# Designing a minibinder for a Janibacter DUF411 protein

The target is a DUF411 domain-containing protein from Janibacter.

Target sequence: MSTITRRSLLALPLGGLLAACSGPTTPVDRLAMTVYKDASCGCCGGWVTHAEEHGFAITTELPDNLATVWTEHDIPLDLQSCHLARHRDGHLFVGHVPVRHVLEYLADPPKGARGLSVPAMPVGTPGMEQGDRFDPYSVMLITKGEPRVFAKVSSPADQEV

Starting binder: DEALRRELRRRLEERRATSPYANVGLALLERFFEEYRDSGETDAERRKFVRRARAIEELFLPQ

Folding the sequences together gives this model.
């Protein structure tokens, strides 16, 4: 009776709490993402370069079938694109989301949000540059319900940090 | 608030010597502060700025 109540309770809770708090975080570690894409996707590579230029550490996965990734993360068809980036905090960034918007989202995620999507591949998004051409688009908020607009992007300047 | 912005700005500027990405954190901090200033500086907007500033600290500065 007396050997169970005092020593075990005090040692275990204090030890476990200290161990859980000990990991240092660096900016590179906090900006880590895993990108899922087809090996042949050139514009996806351009997006990876954009993210790396802004401090993200990217690990690339090449699944046999990208459709499995959409299903595993419950990404509705209207929000799908050519790749998915999974942030280490679990938030999802689908398609050519400008790093500006990724960082704005990560700095203050809306309640109930799962991440952001730029559906399809609008011309002029990071990794989809074609000279002076630019198609205005919306960055969409991924939720468990109806998607909402997170930001409207009308020009290349709207994509800058 | 302005004191927090100045302290984080100072730390990010010192970090530029050892991190090529401190400039991204600086640009983001200034953007968030401008949004706060332009919002009329309500208590709700101040709390939003503080949350965002702490996130910049976590993302770009060592613990």
């Amino acid at each position: 009776m007396s050997t169970i109540t005092r020593r075990s309770l005090l040692a275990l809770p204090l030890g476990g709490l200290l161990a859980a708090c000990s990991g240092p975080t660096t900016p590179v570690d906090r900006l880590a993402m895993t990108v899922y894409k087809d090996a042949s996707c050139g514009c996806c590579g351009g997006w990876v370069t954009h993210a790396e230029e802004h401090g993200f550490a990217i690990t690339t996965e090449l699944p046999d079938n990208l459709a499995t990734v959409w299903t595993e993360h419950d990404i509705p068809l209207d929000l799908q694109s050519c790749h998915l980036a999974r942030h280490r905090d679990g938030h999802l960034f689908v398609g050519h989301v400008p790093v500006r918007h990724v960082l704005e989202y990560l700095a203050d995620p809306p309640k109930g949000a799962r991440g952001l999507s730029v559906p399809a591949m609008p011309v002029g998004t990071p990794g989809m540059e074609q000279g002076d051409r630019f198609d205005p688009y919306s960055v969409m908020l991924i939720t468990k319900g109806e998607p909402r607009v997170f930001a409207k992007v009308s020009s290349p300047a709207d994509q800058e940090v | 608030d302005e004191a927090l912005r100045r302290e984080l700005r100072r730390r990010l500027e010192e970090r530029r010597a050892t991190s090529p990405y401190a400039n991204v954190g600086l640009a983001l901090l200034e953007r968030f502060f401008e949004e706060y200033r332009d919002s009329g500086e309500t208590d709700a907007e101040r709390r939003k700025f503080v949350r965002r500033a702490r996130a910049i600290e976590e993302l770009f500065l060592p613990q």

Every structure and outcome here is a model's prediction, not an experimental result.

## Trial 1: R31K/E58D/L61I

Q: Binder R31, in helix 2, lies against target R100 and hydrogen-bonds to the backbone of target E160 and V161. E58, in helix 3, forms a salt bridge with target R30, and loop residue L61 grazes target P27. Would you expect R31K/E58D/L61I to help the binder engage?

A: No, it is predicted to hinder engagement, so the starting sequence remains the working design. The variant cannot be placed confidently on the target. Each swap preserves charge or hydrophobicity, suggesting that reach and shape matter too.

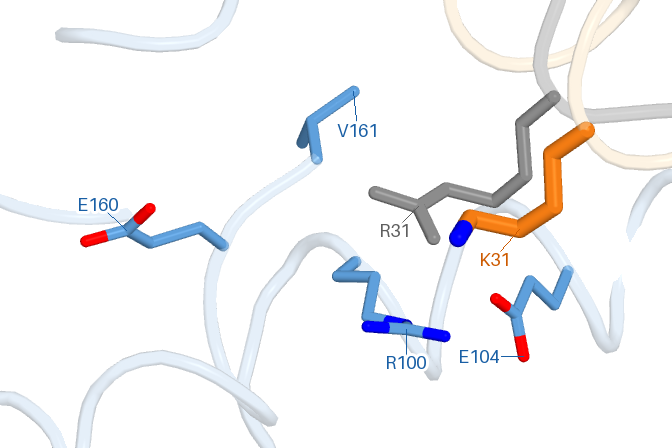
R31K near target R100, E104, E160 and V161, with the old side chain gray, the new one orange and target residues blue. Only one of the repeated predictions is pictured each time, with dashes for its possible hydrogen bonds; only those that persist from model to model count as bonds in the text.

## Trial 2: Y21P/N23S/E58R

Q: In binder helix 2, Y21 rests on target H54 and G55, while N23 makes no lasting contact. Binder E58 pairs with target R30. Does Y21P/N23S/E58R hold on as well as before?

A: Yes, and far better by prediction, becoming the working design. P21 touches target G55, S23 stays free, and R58 makes a backbone hydrogen bond with target R30. Binder L59 now meets target L31 and binder F60 meets target L103, although binder R31 loses its bond to target V161. Added hydrophobic packing may explain the gain, but no swap is isolated.

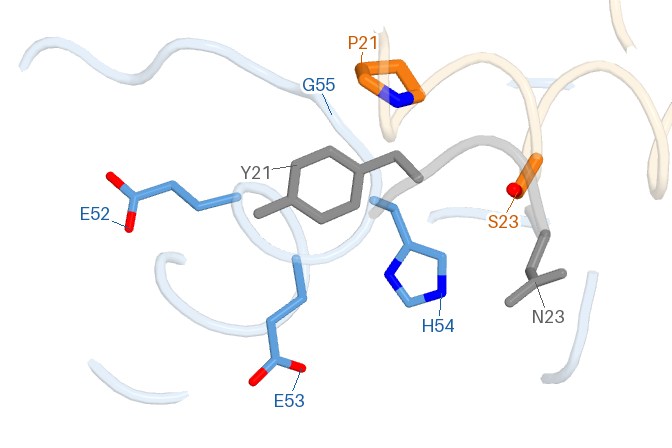
Y21P and N23S beside target E52, E53, H54 and G55.

## Trial 3: L28A/L61E/Q63D

Q: Binder L28, in helix 2, nestles against target L103 and V161. In the binder's tail, L61 makes a backbone hydrogen bond with target R30, which Q63 brushes. Is L28A/L61E/Q63D an improvement?

A: No, it is a large predicted regression and is dropped. No reliable binding arrangement emerges. Alanine may leave a hollow where leucine met the target, though the new negative charges could also contribute.

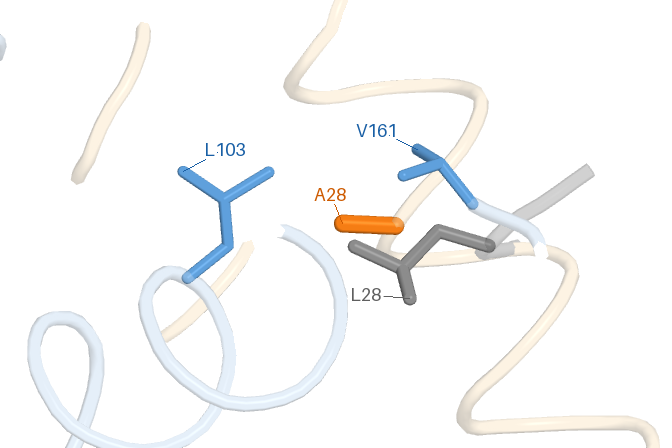
L28A with target L103 and V161.

## Trial 4: R31Q/R51Q/R58K/F60A

Q: Binder R31 contacts target R100 and E160. Along binder helix 3, R51 forms a salt bridge with target D108, R58 bonds to target R30, and F60 sits against target L31 and L103. True or false: R31Q/R51Q/R58K/F60A would impair recognition?

A: True, predicted recognition falls sharply, and the working design stands. The variant finds no dependable placement. Removing both a salt-bridging charge and an aromatic ring probably strips away useful anchors.

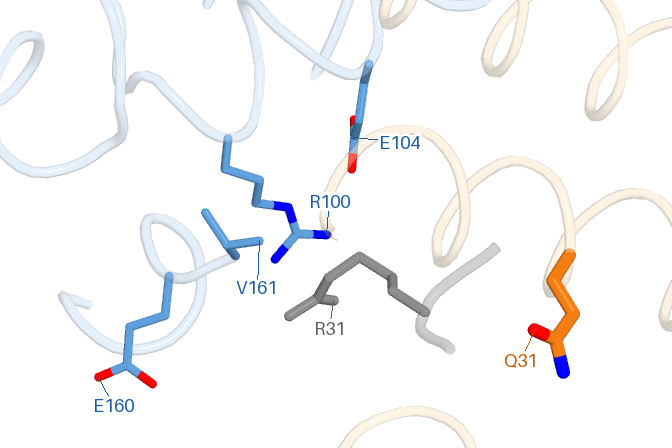
R31Q, laid onto the earlier design's pose, with target R100, E104, E160 and V161.

## Trial 5: I56V

Q: Binder I56, in helix 3, has no persistent contact with the target. Would swapping in I56V be an upgrade?

A: Yes, a predicted upgrade, and it is carried forward. V56 makes no steady contact either, so the interface does not explain the gain. The smaller side chain may fit better within the binder itself.

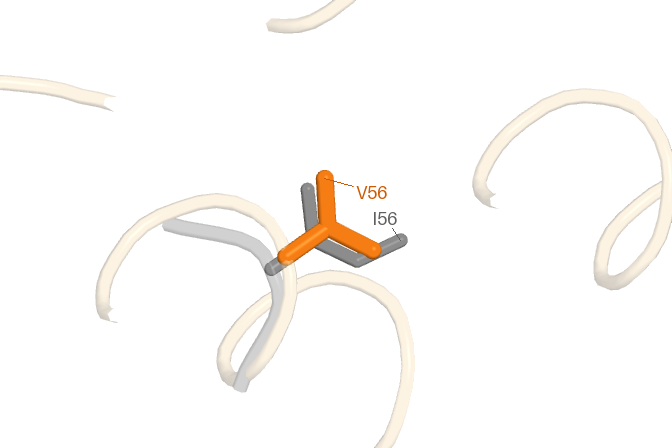
I56V, with no target residue close enough to draw.

## Trial 6: V24E/R51Q/F60W

Q: Binder V24, in helix 2, touches target H54 and V161. Binder R51 pairs with target D108, and binder F60 covers target L31 and L103. Would you expect V24E/R51Q/F60W to help?

A: No, it is expected to hinder engagement greatly and is set aside. No convincing complex forms in the model. A charge beside nonpolar surface, a lost salt bridge and an oversized ring are all possible causes.

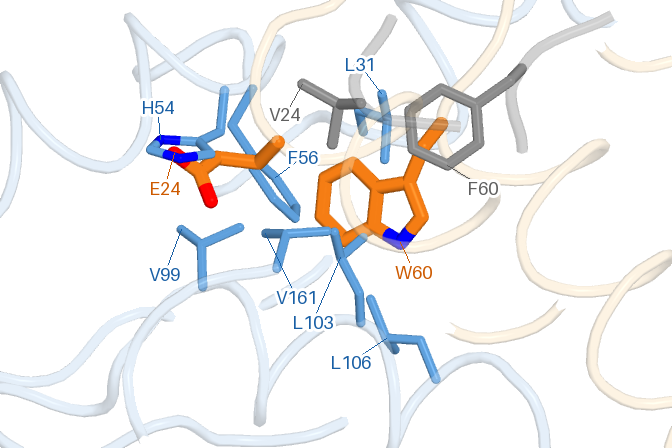
V24E and F60W, laid onto the earlier design's pose, with target L31, H54, L103 and V161.

## Trial 7: R51N/R58T/L61K

Q: Binder R51 bridges to target D108, binder R58 bonds to and leans on target R30, and binder L61 skims target P27 and R30. Does R51N/R58T/L61K hold on as well as before?

A: No, its predicted hold is much weaker, and it is discarded. Its position on the target is uncertain. Again a setback accompanies the loss of R51, hinting that the salt bridge matters, although other swaps come along each time.

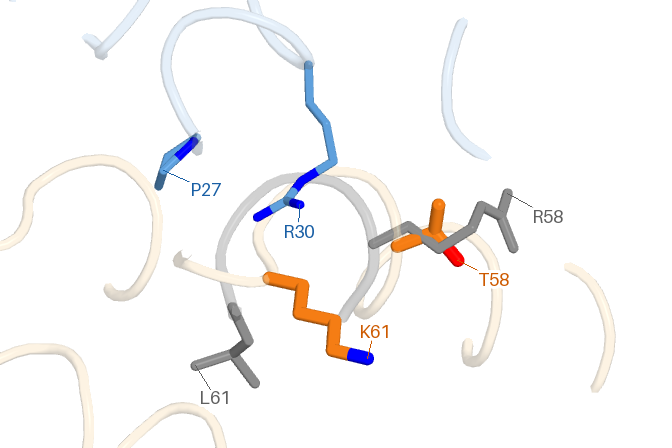
R58T and L61K near target P27 and R30.

## Trial 8: L26I/K48R/R58D

Q: Binder L26, in helix 2, has no regular target partner. In helix 3, K48 just reaches target D108 and R58 lies against target R30. Does L26I/K48R/R58D improve binding?

A: No, predicted binding is about the same, and the working design stays. R48 gains a salt bridge with target D108 and D58 keeps the backbone bond to target R30, while binder V24 loses contact with target V161. These changes may cancel, or each may matter little.

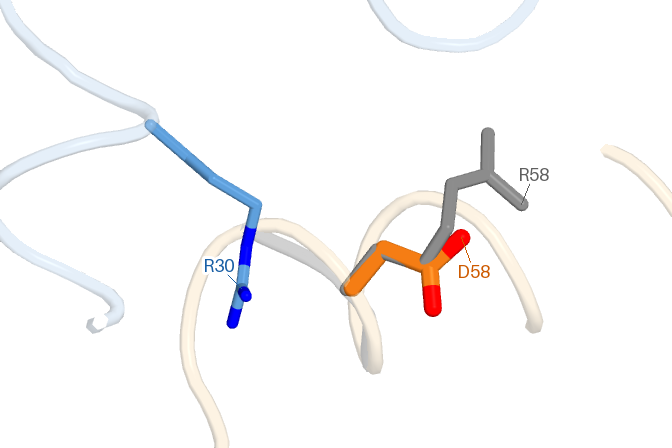
R58D beside target R30.

## Trial 9: R58D

Q: Binder R58 has both packing and a backbone hydrogen bond with target R30. True or false: R58D alone would impair recognition?

A: False, computed recognition stays steady, and the working design keeps R58. Aspartate loses the packing but retains the hydrogen bond. Positive charge here therefore seems unnecessary, plausibly because a backbone bond does not require it.

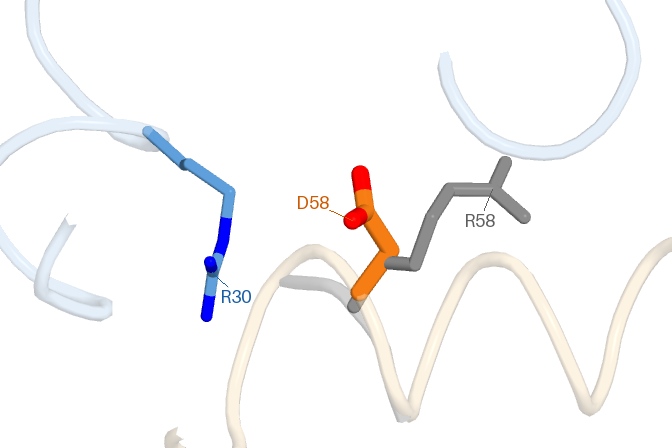
The single swap R58D with target R30.

## Trial 10: L59V/F60Y/L61Y/Q63Y

Q: At the end of binder helix 3, L59 contacts target R30 and L31, and F60 contacts target L31 and L103. In the tail, L61 grazes target P27 and R30, and Q63 rests on target R30. Would L59V/F60Y/L61Y/Q63Y be an upgrade?

A: No, it is a steep predicted downgrade and is not kept. The model cannot seat it reliably. Shortening L59 and adding a hydroxyl to F60 may spoil the hydrophobic fit, or the tail tyrosines may crowd it.

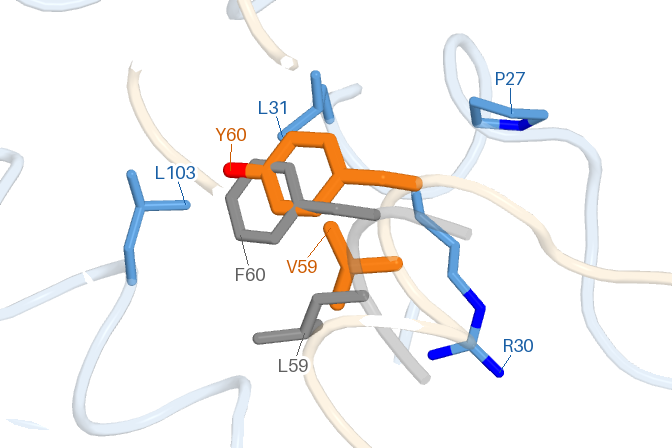
F60Y and L59V with target P27, R30, L31 and L103.

## Trial 11: V24L/R31I/A55R/Q63H

Q: Binder V24 meets target H54 and V161, binder R31 meets target R100 and E160, and binder Q63 meets target R30. A55, in helix 3, sits against target A107. Would you expect V24L/R31I/A55R/Q63H to help?

A: No, modelled engagement is far poorer, so the working design is unchanged. No trustworthy arrangement appears. Larger residues at binder positions 24 and 55 may not fit, and isoleucine cannot supply arginine's side-chain hydrogen bonds.

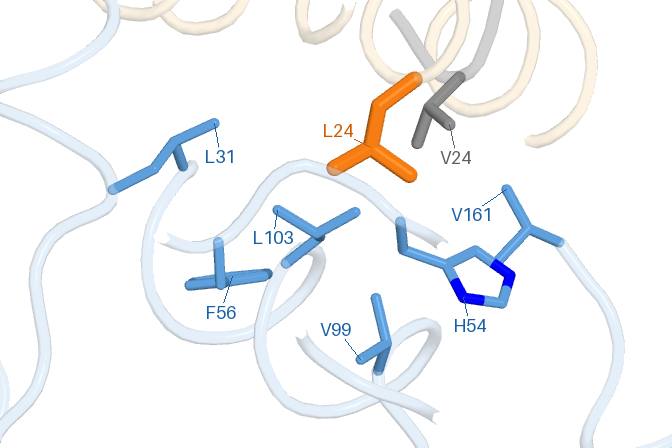
V24L among target L31, H54, F56, V99, L103 and V161.

## Trial 12: S19V/P21Y/R58E

Q: Binder loop residue S19 has no stable contact, binder P21 touches target G55, and binder R58 engages target R30. Does S19V/P21Y/R58E hold on as well as before?

A: No, it is predicted to hold far less well and is dropped. V19 brushes target P27, and E58 keeps the backbone bond. Y21 spreads over target E53, H54 and G55 and hydrogen-bonds to the backbone of target E52. Target V161 gains a bond from binder R31 but loses contact with binder L28. Two swaps from trial 2 are undone here; perhaps proline suits the start of helix 2 better than tyrosine, despite touching less.

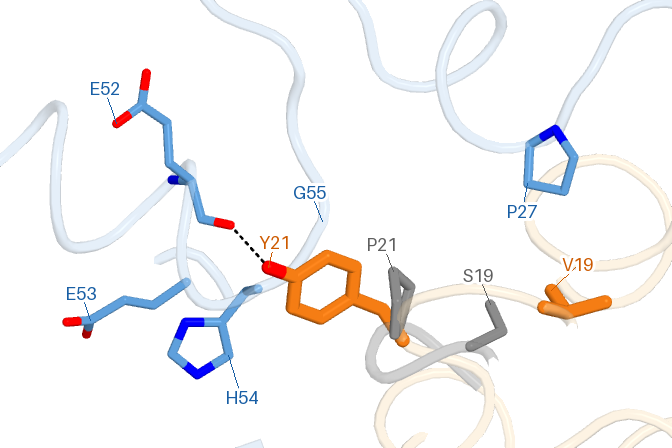
P21Y and S19V near target P27, E52, E53, H54 and G55.

## Trial 13: L28I/F32W/R52Y/R58E

Q: In binder helix 2, L28 contacts target L103 and V161, and F32 contacts target E104 and A107. In helix 3, R52 skims target E104, A107 and D108, and R58 meets target R30. Is L28I/F32W/R52Y/R58E an improvement?

A: No, it is a large computed regression and is left behind. I28 keeps its partners and E58 its backbone bond, but W32 moves to target L103 while Y52 takes over target E104 and A107. The binder shifts: its E35 gains a salt bridge with target R100, and its R31 engages target V161. Binder P21 leaves target G55, and binder V24 and A27 leave target V161. The bulky rings may lever helix 2 out of place.

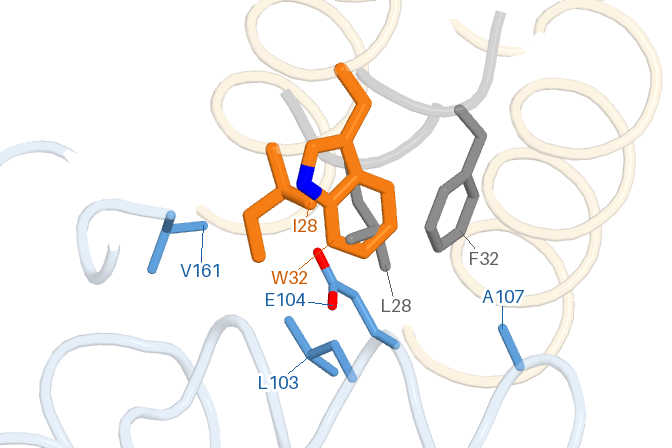
L28I and F32W with target L103, E104, A107 and V161.

## Trial 14: R58F

Q: Binder R58 lies along target R30, sharing a backbone hydrogen bond. True or false: R58F would impair recognition?

A: True, predicted recognition is much worse, so R58 stays. F58 preserves both contacts, and binder R31 adds a bond to target V161, so contacts do not explain the loss. Since arginine and aspartate both serve, this position may disfavor a hydrophobic ring.

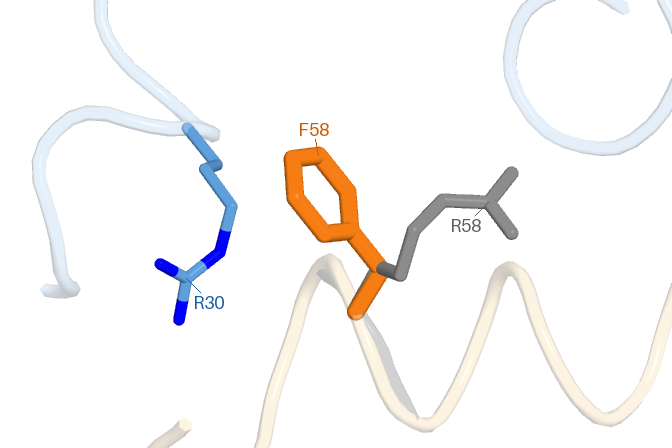
R58F beside target R30, with the old binder laid onto the new pose.

## Trial 15: R5Y/S23D/E35A/R58E

Q: Binder R5, in helix 1, and S23 lack steady target contacts. E35, in helix 2, sits near the like charge of target E104, and binder R58 meets target R30. Would R5Y/S23D/E35A/R58E be an upgrade?

A: No, it is a major predicted downgrade and is discarded. Y5, D23 and A35 make no lasting contacts, E58 only grazes target R30, and binder V24 loses target V161. Those losses may outweigh any relief from charge repulsion.

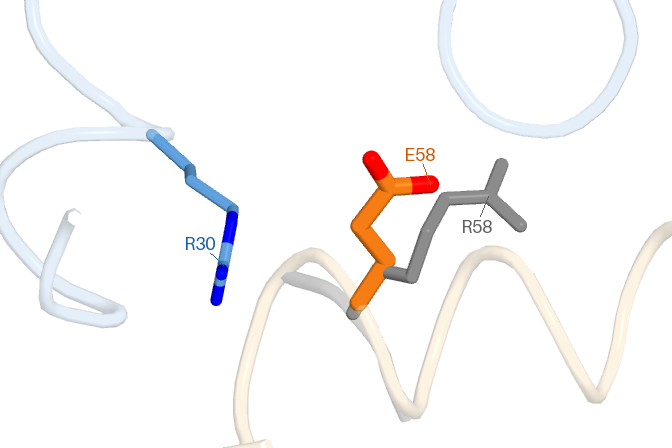
R58E near target R30.

## Trial 16: P21S/V24T/L26I/K48R

Q: Binder P21 rests on target G55, and binder V24 on target H54 and V161. Binder L26 has no steady partner, and K48 just reaches target D108. Would you expect P21S/V24T/L26I/K48R to help?

A: Yes, it is predicted to help and becomes the working design. T24 keeps valine's packing and adds a hydrogen bond to target H54. S21 brushes target H54 and G55, I26 stays free, R48 only skims target D108, and binder L59 loses target R30. Threonine, shaped like valine but bearing a hydroxyl, is a plausible cause, though it is not tested alone.

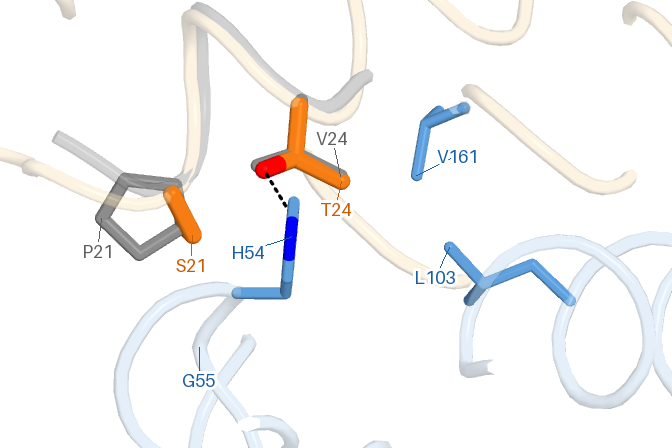
V24T and P21S with target H54, G55, L103 and V161.

## Trial 17: S21Q/R58W/L59Q

Q: Binder S21 lightly touches target H54 and G55, binder R58 bonds to target R30, and binder L59 lies on target L31. Does S21Q/R58W/L59Q hold on as well as before?

A: No, its modelled hold is far weaker, and it is not kept. Q21 settles on target H54 and G55, W58 bonds to and leans on target R30, and Q59 still meets target L31. Binder R48 bridges to target D108, and binder R52 reaches target A107. The added contacts do not explain the decline. An aromatic residue at 58, as in trial 14, or polar glutamine against target L31 may be responsible.

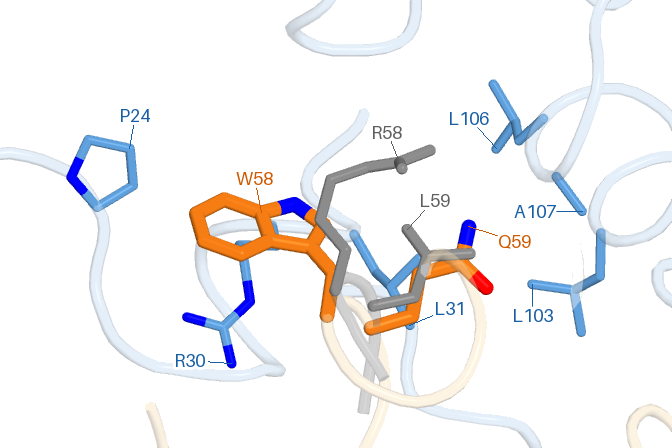
L59Q and R58W near target R30, L31, L103 and A107.

## The final design and what the target wants

The best design comes from trial 16 and is predicted to bind far better than the start. It carries Y21S/N23S/V24T/L26I/K48R/I56V/E58R.

Final binder: DEALRRELRRRLEERRATSPSASTGIALLERFFEEYRDSGETDAERRRFVRRARAVERLFLPQ

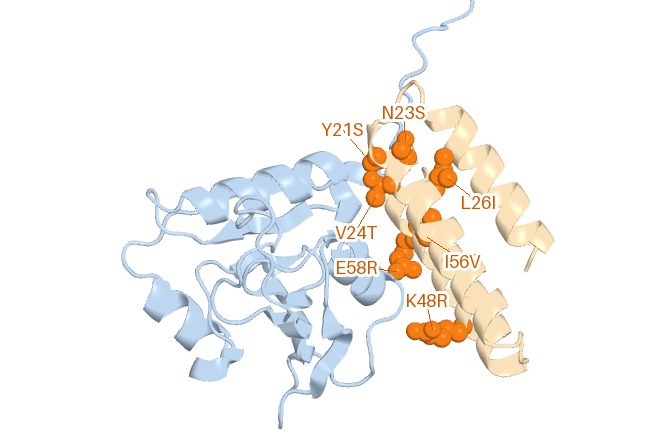
The final complex, with the target pale blue, the binder pale orange and side chains that differ from the start as orange spheres.

The predictions favor a hydrophobic center built from binder helices 2 and 3. Binder A27, L28, L59 and F60 together cover target L31, L103 and V161, while binder F32 and the small A55 meet target A107. Variants that resize these side chains or make them polar fare poorly, though always alongside other swaps.

Around that center, the favored binder has T24 hydrogen-bonding to target H54, R31 reaching the backbone of target E160 and V161, and R51 pairing with target D108. Serine or proline at binder position 21 accompanies the better designs, and valine beats isoleucine at 56 without steady target contact.

At binder position 58, arginine and aspartate both support the backbone bond to target R30. The predictions argue against phenylalanine there and, less directly, against tryptophan and glutamate. They also caution against adding bulk just to gain contacts, since several variants that touch more of the target are predicted to bind much worse.